Designing a minibinder against 3-hydroxyacyl-ACP dehydratase

A phenylalanine on a strand of the target, a 3-hydroxyacyl-ACP dehydratase from Bacteroidota, meets both a helix and a strand of a 63-residue minibinder. Every structure and binding outcome described here comes from computational prediction rather than measurement.

Target sequence: MFLNNLYTVEGITRNEAEIRATVLLNSNSPVYGAHFPGNPITPGACLVEMGRELCALVLEKNMFLEKADHVKFLKGIHPEETPHIEYLILPEYLKEQDVWKIRIEVTGGNVQMTKMVLWLKEIVSV

Starting binder: NIPVDEEEAIDALIDKPPMSKATRRRLLAEIKPDLEVVEDEDGEEEYSFTRKAFIKLLEYIMQ

Co-folded model of the target and the binder:
């Protein structure tokens, strides 16, 4: 779980079908390892898992990733340079397939960093 | 079916600099059936991957 280890949630706002989650990256996370004298960068797979965790949080559901597609890494996210990022989350429930198709756009410093589509399914507990 | 250098294709997903060439090749071989990388009309790389590939990528990052 990356929540409260790789990142913390600073705020969540909702406007109709749009959800915006602002997060603070932890440059001291073990995910980055020791980067002296390097400049750590957030792995793309971590950005996807953060997206899944944030979707699960804001939709109040336990969810697993079925697939990710249309994933684009437009600019690397360096936690020491861009510690605050925003996830714009545009969820759509597809009733016929019983799946959530969620578009995500990640920005930092008003620059688009990452785009993705996550296909999430709810985990139903007994 | 990826026209791009396979080793470069996973760097963005992992992006963990001291990855040896041998480690990169091993990871790529494990996920290749469940990963697709194509170029769009603007020459930008676009990734698609399944849950299976995703779990393996996270396991590598978390070790």
């Amino acid at each position: 779980m990356f929540l409260n280890n790789l990142y913390t949630v600073e705020g969540i706002t909702r406007n109709e079908a749009e959800i915006r989650a602002t997060v603070l990256l932890n440059s001291n996370s073990p995910v980055y390892g020791a980067h002296f004298p390097g400049n750590p960068i957030t792995p793309g797979a971590c950005l996807v898992e953060m997206g899944r965790e944030l979707c699960a949080l804001v939709l109040e559901k336990n969810m697993f990733l079925e697939k990710a597609d249309h994933v684009k890494f437009l600019k690397g996210i360096h936690p020491e340079e861009t510690p605050h990022i925003e996830y714009l989350i545009l969820p759509e429930y597809l009733k016929e397939q019983d799946v959530w198709k969620i578009r995500i756009e990640v920005t930092g410093g008003n620059v688009q960093m990452t785009k993705m589509v996550l296909w999430l399914k709810e985990i139903v507990s007994v | 079916n990826i026209p791009v250098d396979e080793e470069e294709a996973i760097d963005a997903l992992i992006d963990k600099p001291p990855m040896s060439k041998a480690t990169r090749r091993r990871l790529l071989a494990e996920i290749k059936p469940d990963l697709e990388v194509v170029e769009d009309e603007d020459g930008e790389e676009e990734y698609s991957f399944t849950r299976k590939a995703f779990i393996k990528l996270l396991e590598y990052i978390m070790q």

That phenylalanine is Phe73. The binder's first helix rests against it and hydrogen-bonds to the backbone of target Gly44 and Ala45. The binder's second strand pairs with the target around Ala68 to Val71, and its third helix covers a largely nonpolar patch. Each round edits the best binder so far, called the baseline, and is compared with it.

Round 1 makes L13S/E46Q. Binder Leu13 touches target Phe73 and bonds through its backbone to Gly44 and Ala45, while Glu46 hydrogen-bonds to target His70 and lies against Lys72. Computed binding goes down sharply, and no reliable bound arrangement emerges. Losing leucine's nonpolar bulk is a plausible cause, though the edits cannot be separated.

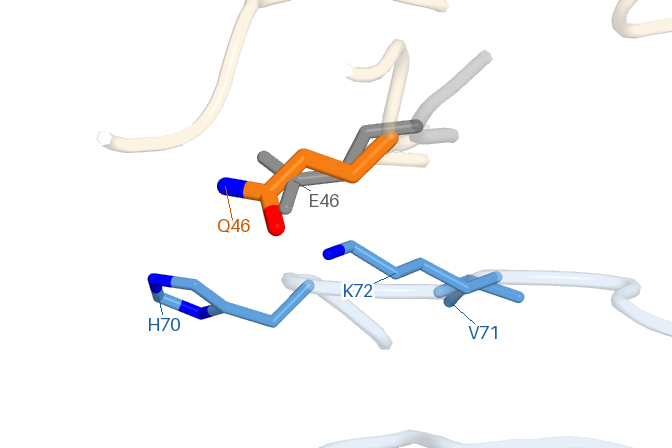
E46Q beside target His70, Val71 and Lys72, with the old side chain gray, the new one orange and target residues blue. Throughout, dashed lines are the polar contacts of just the one model drawn; the discussion ignores those that don't recur across predictions.

Round 2 tries L13Y/Y47R, replacing two binder neighbours of target Phe73. Tyr47 also touches target Val71 and pairs with the backbone of His70 and Val71. The predicted effect is strongly negative, leaving the binder's placement uncertain. Tyrosine may crowd the helix contact, or charged arginine may suit the nonpolar surface poorly.

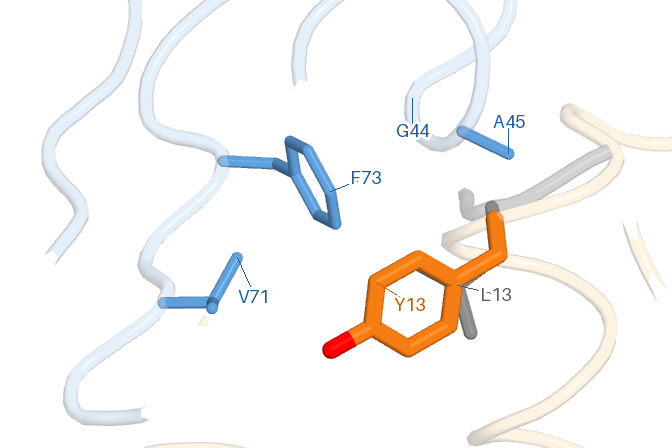
L13Y with target Gly44, Ala45, Val71 and Phe73.

In round 3, K16V/S48Y changes binder Lys16, which grazes target Val31, and Ser48, which rests on target Asp69. The pair is predicted to weaken binding greatly. With no dependable complex to inspect, crowding by tyrosine at the paired strands is only a guess.

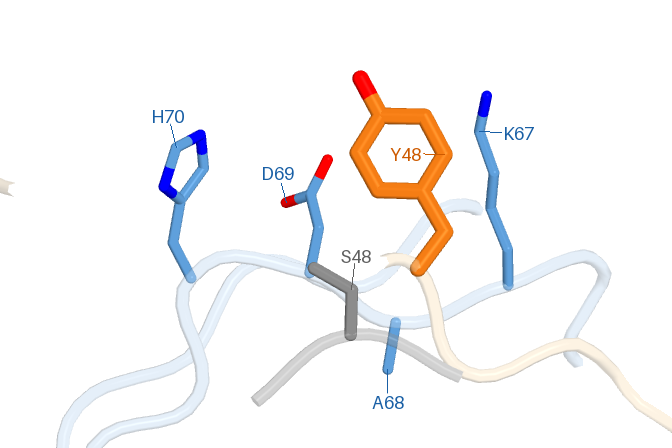
S48Y alongside target Lys67 through His70.

Round 4 introduces A12I/Y47I. Both old residues contact target Phe73, and binder Ala12 also bonds to the backbone of target Gly44. Computed binding holds about level, so the baseline stays. Both isoleucines reach Phe73, which may be why Ile47 can give up packing against target Val71 and the backbone bond to His70.

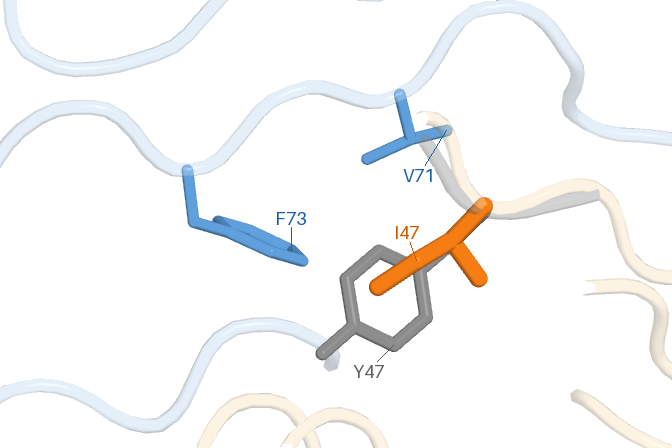
Y47I next to target Val71 and Phe73.

Round 5 combines L13I/D15W, altering binder Leu13 at target Phe73 and the loop residue Asp15 at target Ile41. This is expected to hurt binding. The new residues keep those partners and Ile13 adds packing against target Ala45, but binder Ala12 loses Phe73. The branched isoleucine or the large tryptophan may shift the helix.

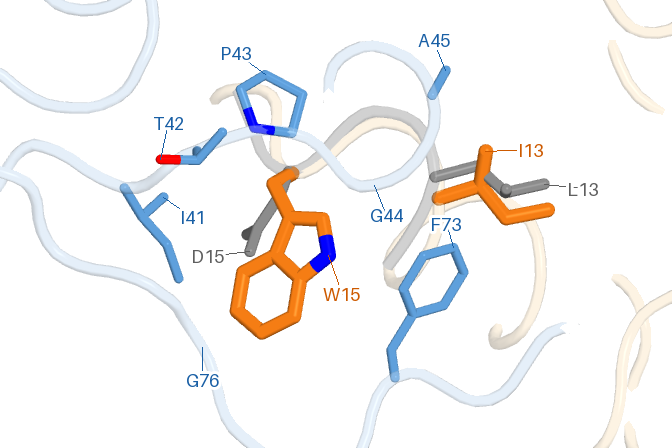
L13I/D15W among target Ile41 through Ala45, Phe73 and Gly76.

Round 6 makes I14V/Y47I. Binder Ile14, in the first helix, only brushes target Pro43, while Tyr47 lies on target Val71 and Phe73. Computed binding goes up, and both edits enter the baseline. Val14 still brushes Pro43, and Ile47 keeps Phe73 and both backbone bonds, one of which it lacks in round 4. Smaller side chains may let helix and strand settle together, but no new contact explains the gain.

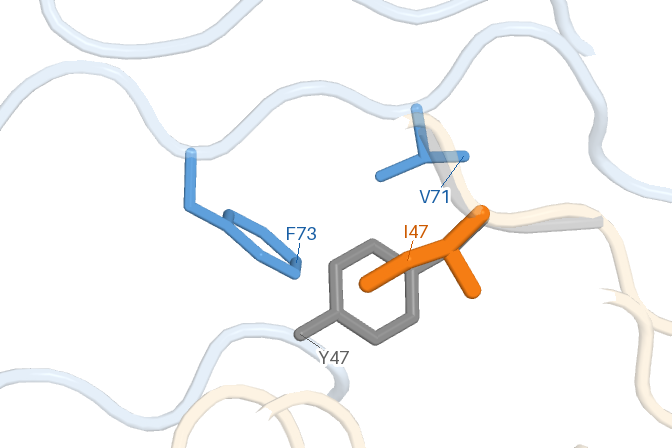
Y47I against target Val71 and Phe73.

Round 7 tests D15E/R51K. Binder Asp15 touches target Ile41 and now bonds through its backbone to His35. Arg51, in the third helix, contacts target Phe64 and Glu66. Predicted binding is essentially unchanged, and neither edit is kept. Glu15 trades the His35 bond for contact with target Thr42 and Pro43, while Lys51 holds Glu66 by the backbone alone. Preserving both charges may limit the effect.

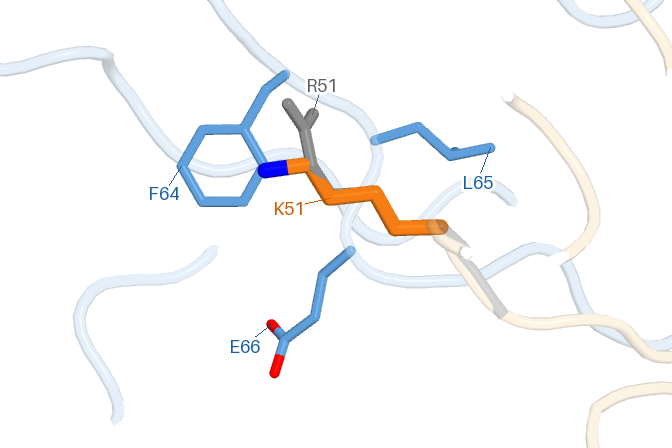
R51K near target Phe64, Leu65 and Glu66.

In round 8, D15N/M19F neutralizes binder Asp15, beside target His35 and Ile41, and replaces Met19, a loop residue with no lasting target contact. The predicted effect is neutral, and the baseline stands. Asn15 merely skims target Ile41 and Pro43, and Phe19 finds no steady partner, suggesting that the aspartate's contacts contribute little.

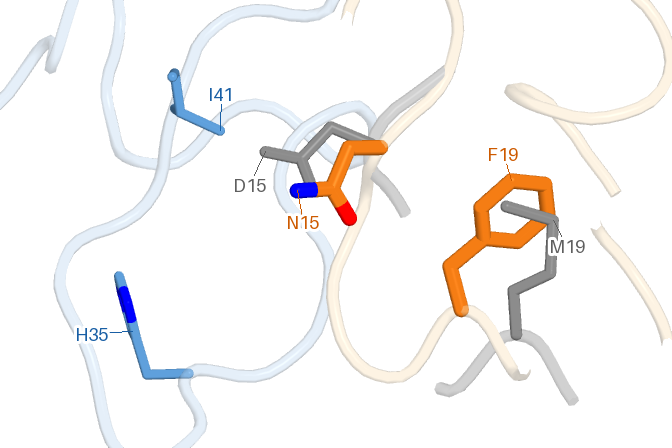
D15N/M19F with target His35 and Ile41.

Round 9 applies A12I/T50Y. Binder Ala12 sits on target Phe73, and Thr50, in the second strand, lightly contacts target Glu66 and Lys67. Computed binding goes down steeply, and the binder cannot be placed with confidence. Because A12I is tolerated in round 4, suspicion falls on the bulky tyrosine, although it is not tested alone.

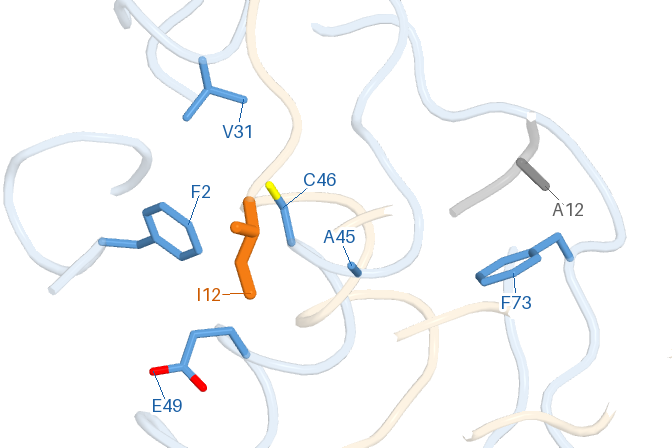
A12I, laid onto the earlier design's pose, with target residues including Ala45, Cys46 and Phe73.

Round 10 brings A12Y/E46L, changing binder Ala12 at target Phe73 and Glu46 at target His70 and Lys72. Little change in binding is expected, and the edits are dropped. Tyr12 keeps alanine's contacts, and Leu46 keeps the packing without the hydrogen bond. New contacts from binder Glu44 to target Lys72 and binder Ser48 to the His70 backbone may compensate.

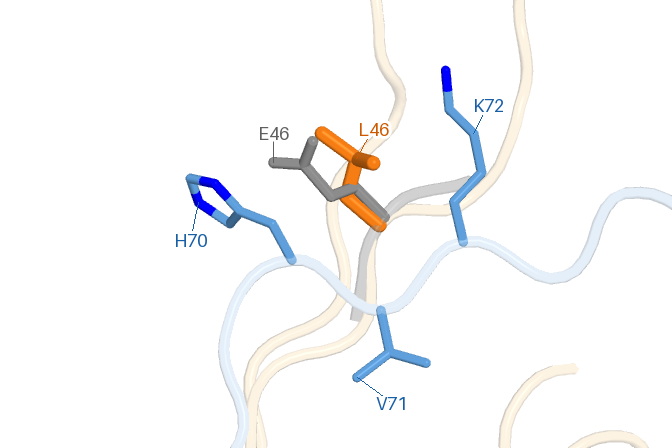
E46L beside target His70, Val71 and Lys72.

Round 11 edits adjacent strand positions with I47M/S48I. Binder Ile47 leans on target Phe73, while Ser48 only skirts target Ala68 to His70. The predicted effect is negative. Yet Met47 retains its predecessor's contacts, Ile48 meets target Asp69, and binder Phe49 gains target Val71. The contacts do not explain the loss, though a nonpolar group beside aspartate may be unfavorable.

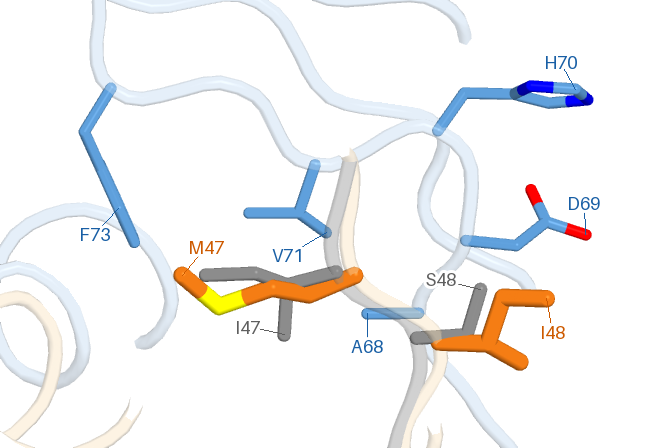
I47M/S48I along target Ala68 through Val71 and Phe73.

Round 12 makes E46N/F49I. Binder Glu46 hydrogen-bonds to target His70, and Phe49 presses against target Val48 and Ala68. Together the edits are predicted to weaken binding. Asn46 loses the hydrogen bond, and Ile49 keeps only a backbone bond to Ala68. Since round 10 tolerates losing the same hydrogen bond, the missing aromatic packing is the likelier cause.

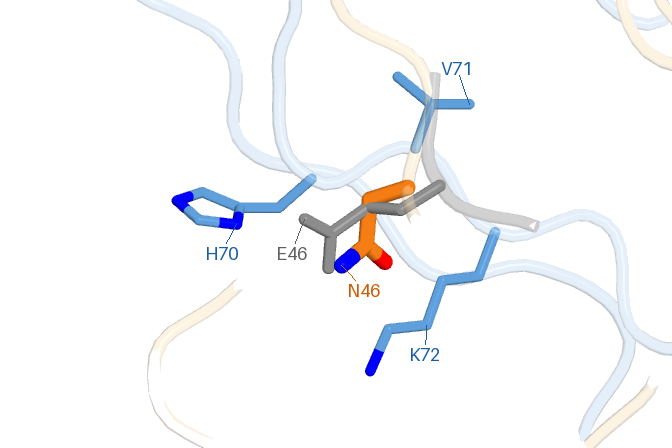
E46N with target His70, Val71 and Lys72.

Round 13 tries D15N/I47F, at binder positions facing target Ile41 and Phe73 respectively. Computed binding hardly moves, leaving the baseline in place. Asn15 exchanges the bond to target His35 for one to the Ile41 backbone, and Phe47 adds packing against target Val71. A ring at position 47 seems acceptable but unnecessary.

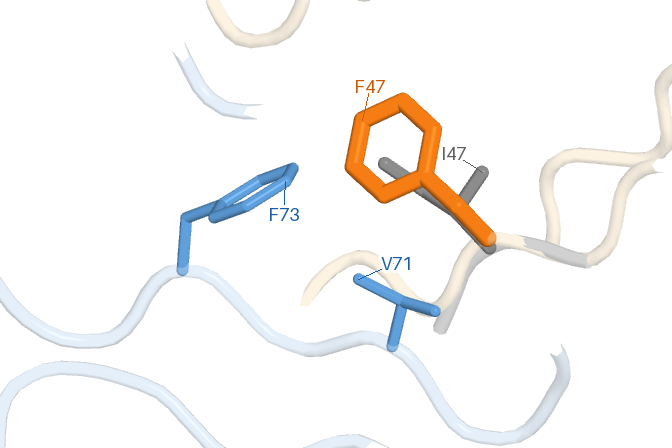
I47F next to target Val71 and Phe73.

In round 14, A12I/D15G enlarges binder Ala12 at target Phe73 and removes the side chain of Asp15, which contacts target Ile41. The pair is predicted to strengthen binding and joins the baseline. Ile12 keeps alanine's contacts, while Gly15 loses the bond to target His35 and just grazes Phe36, Ile41 and Pro43. Binder Leu13 gains packing against target Gly44, and Ser48 replaces Ile47 in bonding to the target His70 backbone. A more flexible loop may help the bulkier helix seat itself, but neither edit can be credited alone.

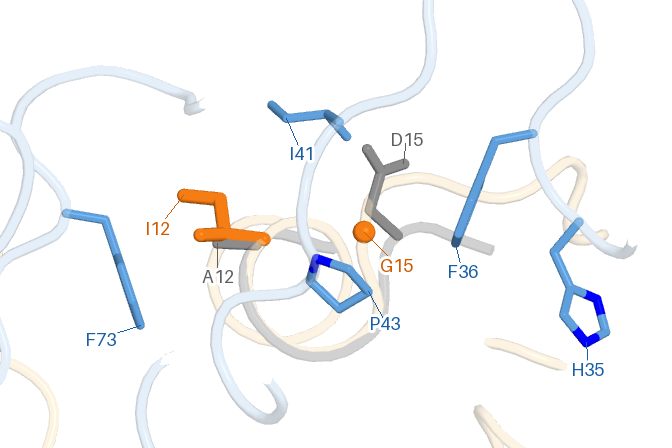
A12I/D15G among target His35, Phe36, Ile41, Pro43 and Phe73.

Round 15 introduces P33D/S48T. Binder Pro33 has no stable target contact, whereas Ser48 now hydrogen-bonds to target Asp69 and His70. This is expected neither to help nor to hurt appreciably, and is not carried forward. Thr48 rests on Asp69 without either bond, a loss perhaps offset by a new bond from binder Arg51 to the backbone of target Leu65.

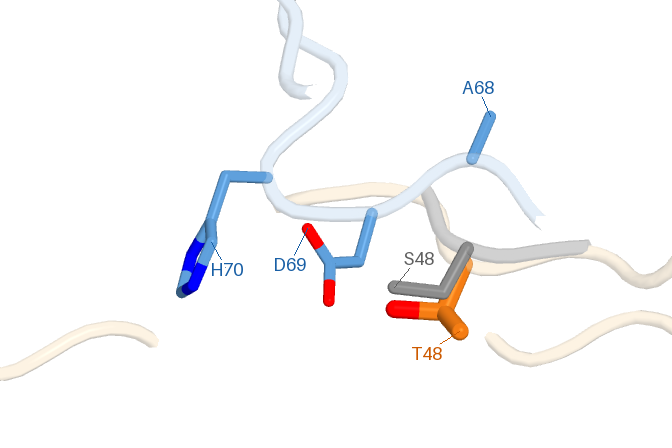
S48T near target Ala68, Asp69 and His70.

Round 16 tests G15L/R51K. Binder Gly15 lies lightly against the target loop around Ile41, and Arg51 contacts target Phe64 and Glu66. Computed binding goes down by a large margin. Leu15 packs against target Ile41 and Pro43, and Lys51 keeps arginine's contacts, so these offer no explanation. With R51K tolerated in round 7, lost glycine flexibility or added loop bulk is the more plausible cause.

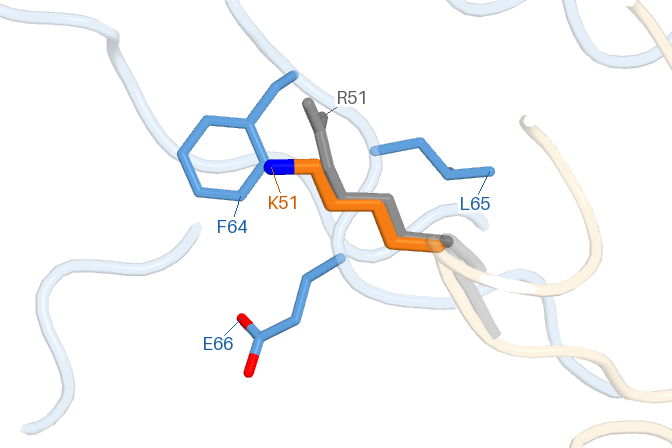
R51K beside target Phe64, Leu65 and Glu66.

The best design is that of round 14, carrying A12I/I14V/D15G/Y47I. It is predicted to bind far better than the start, and its interface is modelled with confidence.

Final binder: NIPVDEEEAIDILVGKPPMSKATRRRLLAEIKPDLEVVEDEDGEEEISFTRKAFIKLLEYIMQ

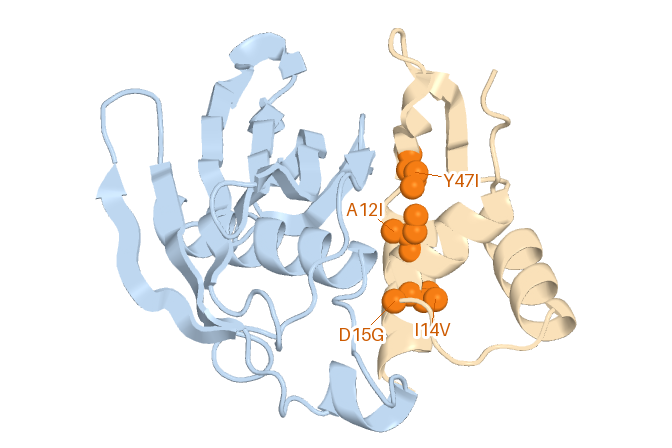
The whole final complex, with the target pale blue, the binder pale orange and side chains that differ from the start as orange spheres.

The predictions favor a binder that makes backbone bonds to target Gly44, Ala45, Glu66, Ala68 and Val71 and surrounds Phe73 with nonpolar side chains, here binder Ile12, Leu13 and Ile47. Along the binder strand, they favor a small polar residue at 48, facing target Asp69, and phenylalanine at 49, against target Val48. Binder Asp40 forms a salt bridge with target Lys72, and Glu46 bonds to target His70, although that bond appears dispensable. Binder Phe54, Leu58, Ile61 and Met62 supply further nonpolar packing, whose importance is untested.

Small residues at binder positions 14 and 15 accompany the predicted gains, while extra contacts alone promise nothing. Because edits come in pairs, the cautions remain inferences: the predictions disfavor replacing Leu13 or Phe49, or placing large hydrophobic residues at 15, arginine at 47, or bulky side chains at 48 and 50.